The nanobody covers a mixed surface on the bacterial toxin YoeB: strands bearing exposed tyrosines, a short helical stretch rich in basic residues, and loops with both hydrophobic and acidic side chains. All structures and binding effects here are computational estimates, which only experiments could confirm.

Target sequence: MMEIKELRDDLKLYLKKHNLLKKYNKAKGLFENNPLHPSLNTEILEPKHRLIYSFRIDIQYRAIFLYIDDNEIEIIAITNHYK

Starting nanobody: EVQLVESGGGLVQPGGSLRLSCAASGFTFLYQGMSWVRQAPGKGLEWVAVIVGLLDVTDYVDSVKGRFTISRDNAKKSLYLQMNSLRAEDTAVYYCARGLRLYYGDDVEPYVRGQGTLVTVSS

Computed backbone of the complex, before any changes:
Amino acid sequence: MMEIKELRDDLKLYLKKHNLLKKYNKAKGLFENNPLHPSLNTEILEPKHRLIYSFRIDIQYRAIFLYIDDNEIEIIAITNHYK
Amino acid sequence: EVQLVESGGGLVQPGGSLRLSCAASGFTFLYQGMSWVRQAPGKGLEWVAVIVGLLDVTDYVDSVKGRFTISRDNAKKSLYLQMNSLRAEDTAVYYCARGLRLYYGDDVEPYVRGQGTLVTVSS
């Protein structure tokens, strides 16, 4: 029911560069089925009223997202969790 | 079609209480944030409170912390704002909002909002 908008080209390249495409596609599938799937560790970022969120791609990387419609989100950044 | 209808505003004395309601239709509260925003006479929109139901998260602008409580009832698809210890500076039109778009600084704009309900705090 939830849909992740097609990634910007720069984000696709980033995922490829860091060998994350397969892990991202797995996380995307889990998120679209259940945004609260435990392995995603979905979080809201501070300040909370901006309604910017993240979910885990792997132990080191997270996707940063926001809602653009009732059942649609856009990934706006990929970040290294340990940085 | 998403619709938001606010009610519960009125005239109240300083120190009084009001409970605002927002009837929502046309969407779900699965993961999205709902907010109350307000517009005082001659000012821009100010974010007041946010609730994200699936994450059980709430937050408030500092000026209302301890006095206002945001809540929701998923069965009734309703959002509430309990306003206690009201002050003259709380006078504003209050809007229920789904989502918020932030500009640089403190400016806000709801993606979807209702028509608003007027709260007047005056002797």

Numbering runs sequentially along each chain rather than by an antibody scheme. At the start, CDR1 lies against target Tyr67 and Asp70, CDR2 spans target Leu36, Tyr53 and Lys48, and CDR3 reaches target Arg50 and Asp70.

## Variant 1: L54Y

The CDR2 mutation L54Y is predicted to be beneficial. Leucine rests only against target Leu36, whereas tyrosine keeps that contact and also packs against and hydrogen-bonds to target Tyr67. A ring tipped with a hydroxyl seems well suited to bridging these hydrophobic and polar groups. This variant becomes the running best.

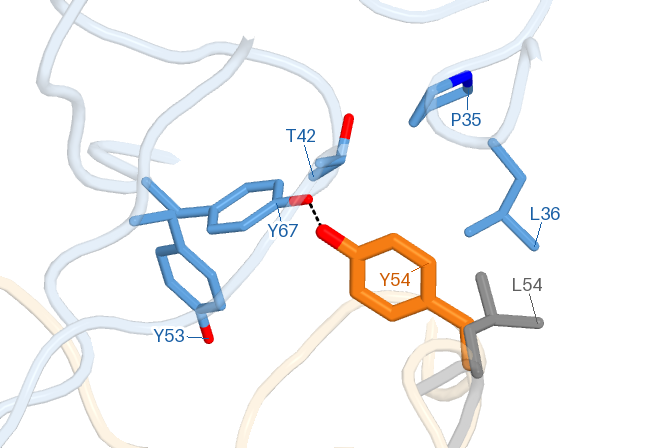
L54Y near target Leu36, Tyr53 and Tyr67, with the old side chain in gray, the new one in orange and target residues in blue. Each close-up shows one of several predicted models, with close polar atoms joined by dashes; the text follows the consensus of the predictions, so the two can differ.

## Variant 2: L30K and Q32L

Adding L30K and Q32L in CDR1 is predicted to be beneficial, and both are carried forward. Gln32 hydrogen-bonds to the backbone of target Asp69 and Asp70, while Leu32 lies against both residues and Tyr67. Target Asp70 now takes hydrogen bonds from binder Thr28 and the backbones of Lys30 and Leu32, giving up its salt bridge to binder Arg98. CDR1 probably cradles the aspartate better, though neither mutation can be credited alone.

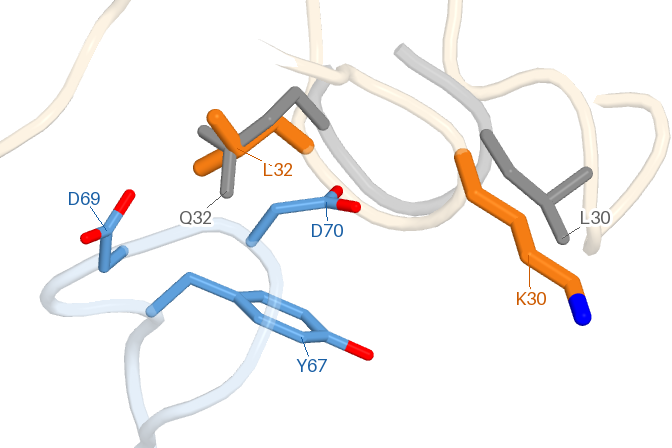
Q32L and L30K beside target Tyr67, Asp69 and Asp70.

## Variant 3: L32V and L55F

Together, L32V and the CDR2 mutation L55F are predicted to be strongly deleterious. The shorter Val32 keeps its backbone hydrogen bond to target Asp70 but stops packing against it. Phe55 stays on target Tyr53 and exchanges Glu43 for Leu36. Lost reach at one site or added bulk at the other could be responsible.

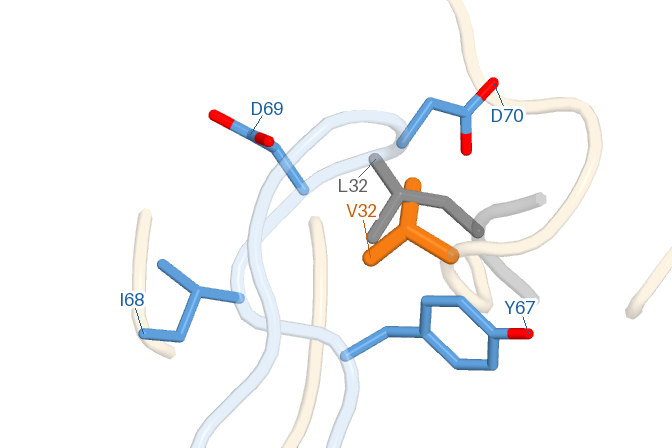
L32V with target Tyr67, Ile68, Asp69 and Asp70.

## Variant 4: L32G

On its own, L32G is predicted to be deleterious. Glycine only grazes target Tyr53 and Tyr67, and the hydrogen bonds to target Asp70 from binder residues 28 and 32 disappear. Binder Arg98 regains its salt bridge, apparently without compensating. The leucine side chain may therefore help hold CDR1 in place for hydrogen bonding.

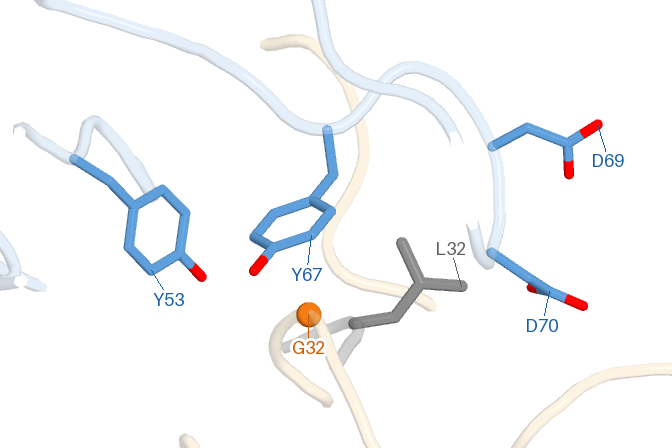
L32G near target Tyr53, Tyr67, Asp69 and Asp70.

## Variant 5: Y54I and D107S

Pairing Y54I with D107S in CDR3 has a strongly deleterious predicted effect. Ile54 retains target Leu36 but loses both the packing and the hydrogen bond with Tyr67, and CDR1 sheds contacts too. Binder residue 107 has no lasting target contact in either form, making Y54I the likelier cause.

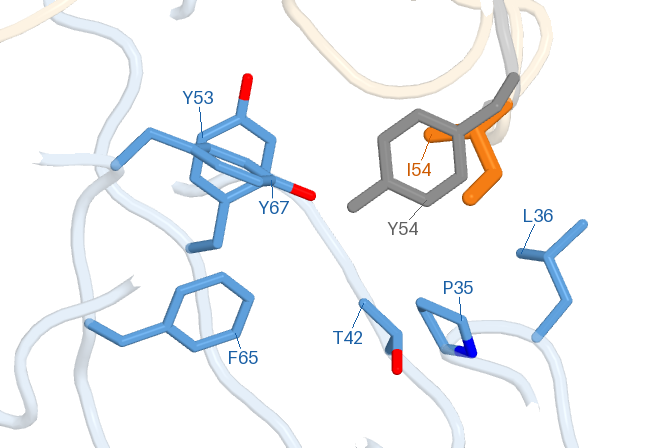
Y54I among target Pro35, Leu36, Tyr53 and Tyr67.

## Variant 6: D107G

D107G is predicted to be neutral. Neither aspartate nor glycine engages the target steadily from this CDR3 position, which fits its tolerance of losing the charge. Variant 2 remains the running best.

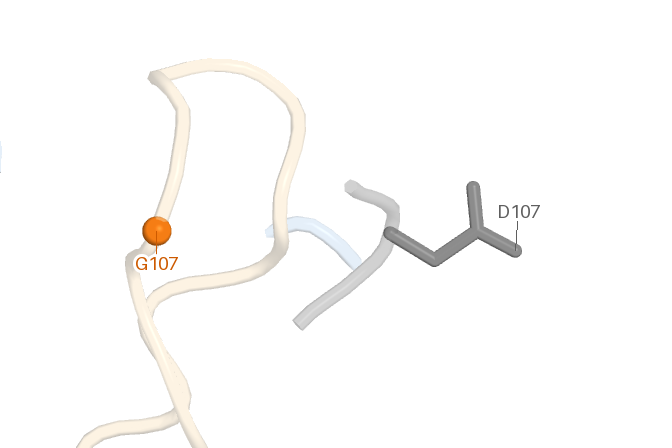
D107G, with the old binder laid onto the new pose and no target residue close enough to draw.

## Variant 7: Y54W

The prediction for Y54W is deleterious. Tryptophan spreads over target Pro35 and Thr42 as well as Leu36 and Tyr67, but lacks tyrosine's hydrogen bond to Tyr67. Binder Thr28 also lets go of target Asp70. Covering more surface seems to matter less here than placing a polar group precisely.

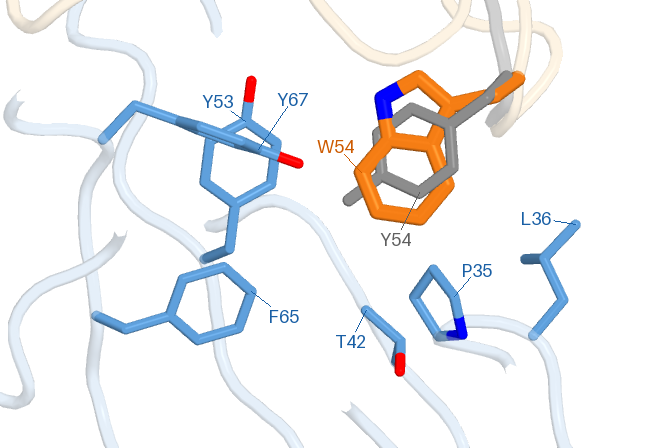
Y54W with target Pro35, Leu36, Thr42 and Tyr67.

## Variant 8: L55K and L102D

L55K in CDR2 plus L102D in CDR3 is predicted to be highly deleterious. Leu55 sits against target Glu43 and Tyr53, but lysine finds no stable partner despite the nearby acid, and neighboring Tyr54 loses target Tyr67. Binder residue 102 stays marginal, brushing target Leu66 instead of Arg50. Disrupted hydrophobic packing in CDR2 is a plausible cause, although the aspartate may contribute.

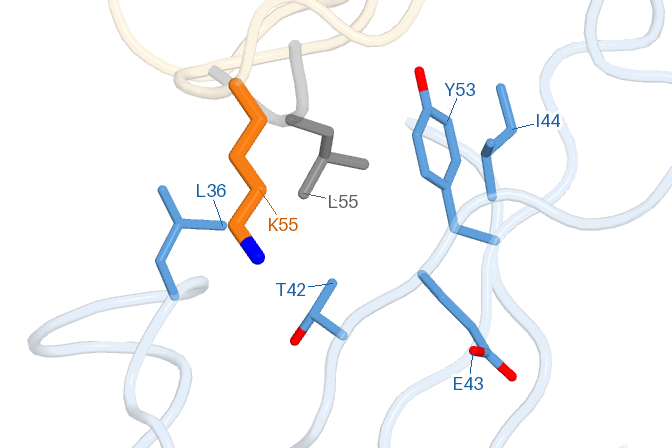
L55K near target Thr42, Glu43, Ile44 and Tyr53.

## Variant 9: G33Y

In CDR1, G33Y is predicted to be severely deleterious. Gly33 lies just within reach of target Leu51 and Tyr53, so there may be no room for a ring. The variant cannot be placed reliably on the target, leaving no new contacts to interpret.

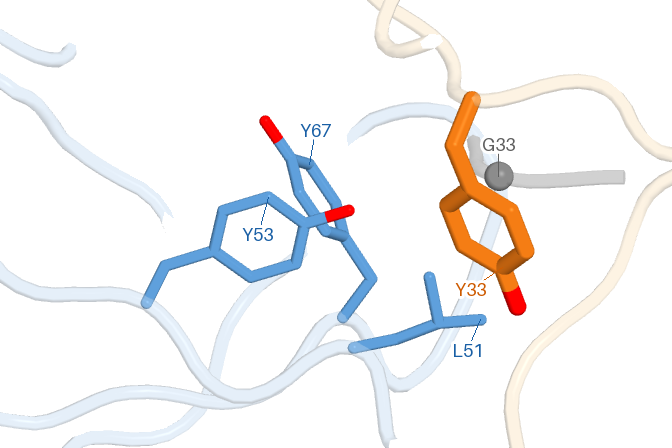
G33Y with target Leu51, Tyr53 and Tyr67.

## Variant 10: D59Y

A large deleterious effect is predicted for D59Y in CDR2. Asp59 packs against target Lys48 while sitting near the like-charged Glu46, so removing its charge might look helpful. Yet the tyrosine variant has no dependable binding pose. Bulk or lost attraction to Lys48 could matter, but the contacts do not settle it.

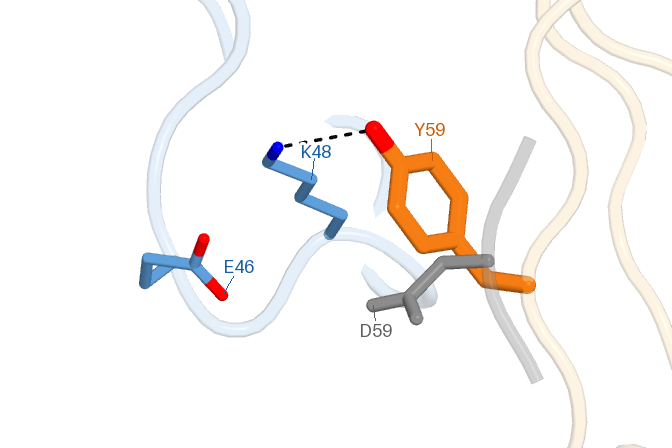
D59Y beside target Glu46 and Lys48.

## Variant 11: L32I

L32I comes out neutral in the prediction. Isoleucine reproduces leucine's packing on target Tyr67, Asp69 and Asp70, along with the backbone hydrogen bond. Hydrophobic size appears more important than branching here. The running best keeps Leu32.

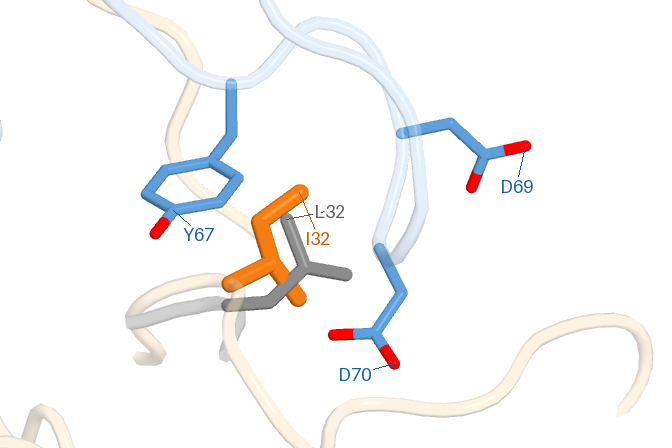
L32I against target Tyr67, Asp69 and Asp70.

## Variant 12: K30T and Y54L

Combining K30T with the reversion Y54L is predicted to be strongly deleterious. Leu54 touches target Pro35 and Leu36 but abandons Tyr67. Thr30 lacks the backbone hydrogen bond to target Asp70, and the bond from binder Thr28 goes too. Both loops lose contacts, so the cost may be shared.

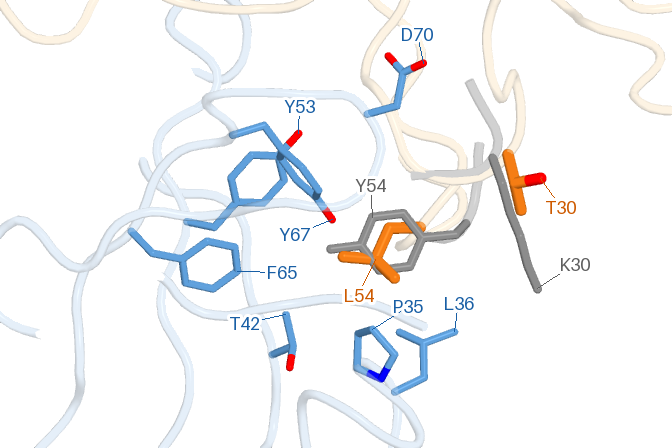
Y54L and K30T with target Pro35, Leu36, Tyr67 and Asp70.

## Variant 13: L102V and D107S

The CDR3 mutations L102V and D107S are together predicted to be beneficial, and both enter the running best. Where Leu102 merely skims target Arg50, valine settles against His49 and Arg50, perhaps because its compact shape fits the helix better. Ser107, like the aspartate, makes no persistent contact. That points toward valine, although neither mutation is tested alone.

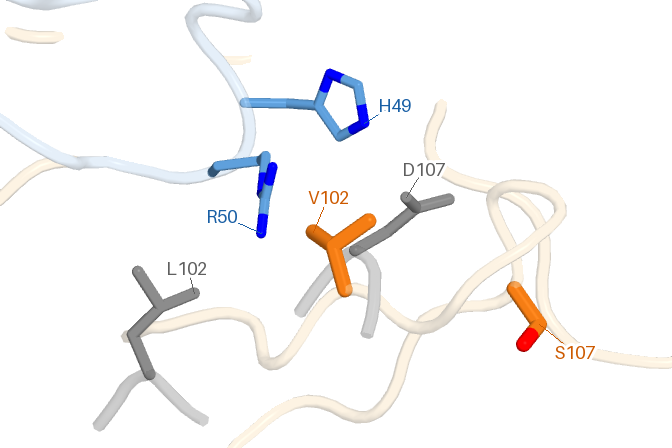
L102V and D107S with target His49 and Arg50, the old binder laid onto the new pose.

## Variant 14: L32R and G33W

L32R with G33W is predicted to be highly deleterious. Leu32's fit against target Tyr67, Asp69 and Asp70 gives way to a complex too uncertain to read. Crowding at binder position 33 would agree with G33Y, but a charge in place of the packed leucine could also hurt.

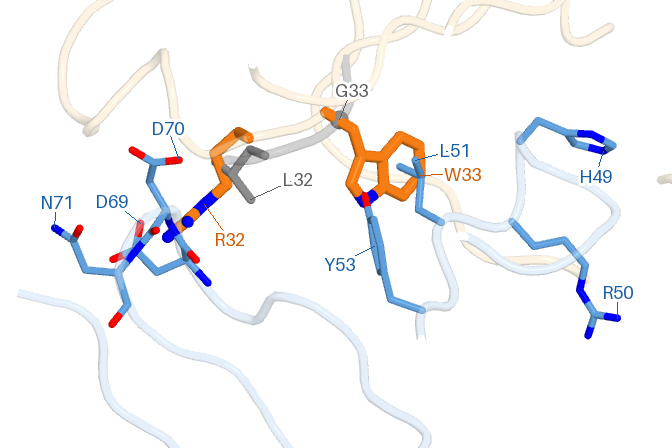
L32R and G33W laid onto the earlier design's pose, near target Leu51, Tyr53, Asp69 and Asp70.

## Variant 15: G105D

For G105D in CDR3, the predicted effect is neutral. Neither residue holds a target contact, so the added charge presumably faces solvent. The mutation is not kept.

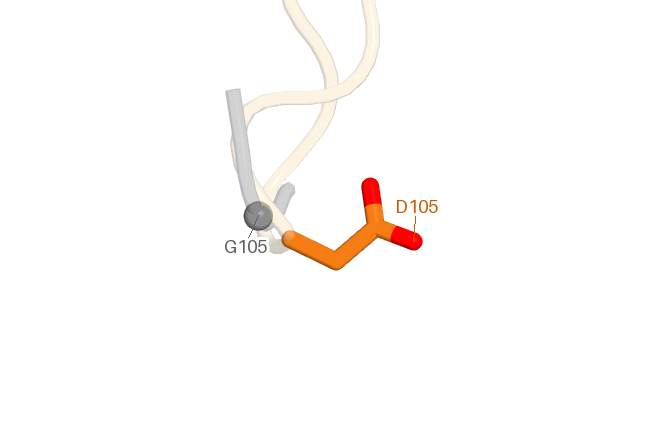
G105D, with no target residue near enough to be shown.

## Variant 16: K30E and Y54F

K30E and Y54F are jointly predicted to be strongly deleterious. Lacking the hydroxyl, Phe54 leaves target Tyr67 and rests on Leu36 and Tyr53. Binder residues 28, 30 and 31 all lose their hydrogen bonds to target Asp70, possibly because Glu30 is repelled by that acidic loop. The two effects cannot be separated.

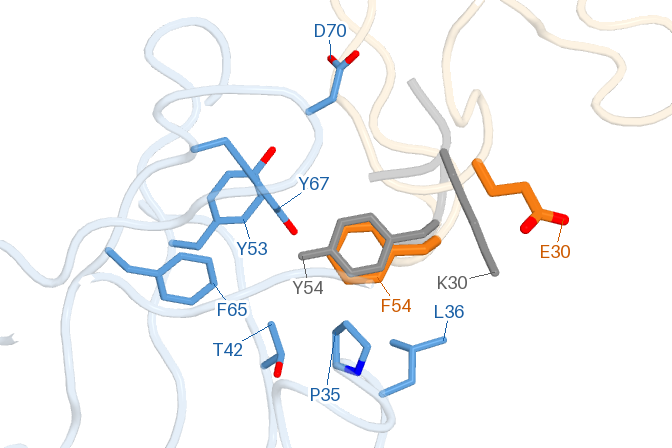
Y54F and K30E with target Leu36, Tyr53, Tyr67 and Asp70.

## What the predictions favor

The best design overall is variant 13, which carries L30K, Q32L, L54Y, L102V and D107S. It is predicted to be far better than the start, with a confidently modelled interface.

Final nanobody: EVQLVESGGGLVQPGGSLRLSCAASGFTFKYLGMSWVRQAPGKGLEWVAVIVGYLDVTDYVDSVKGRFTISRDNAKKSLYLQMNSLRAEDTAVYYCARGLRVYYGDSVEPYVRGQGTLVTVSS

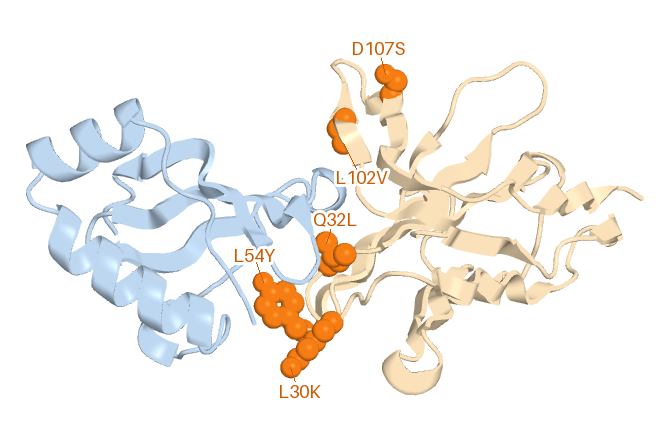
The final complex, with the target pale blue, the binder pale orange and side chains that differ from the start as orange spheres.

The predictions favor a CDR1 that surrounds target Asp70 with hydrogen bonds from Thr28 and the backbones of Lys30, Tyr31 and residue 32, where leucine or isoleucine supplies the packing. This appears preferable to a salt bridge between Asp70 and binder Arg98, which pairs with target Asp69 in the final model.

In CDR2, they favor tyrosine at 54, bridging target Leu36 and Tyr67, and retaining Leu55 against target Tyr53 and Asp59 against target Lys48. In CDR3, a compact valine at 102 appears to suit target His49 and Arg50, while positions 105 and 107 seem tolerant.

On the binder, the predictions argue against bulk at 33, glycine at 32, tyrosine at 59 and replacing Tyr54. Acidic residues at 30 or 102 and basic ones at 32 or 55 also look risky, though that evidence comes only from paired mutations.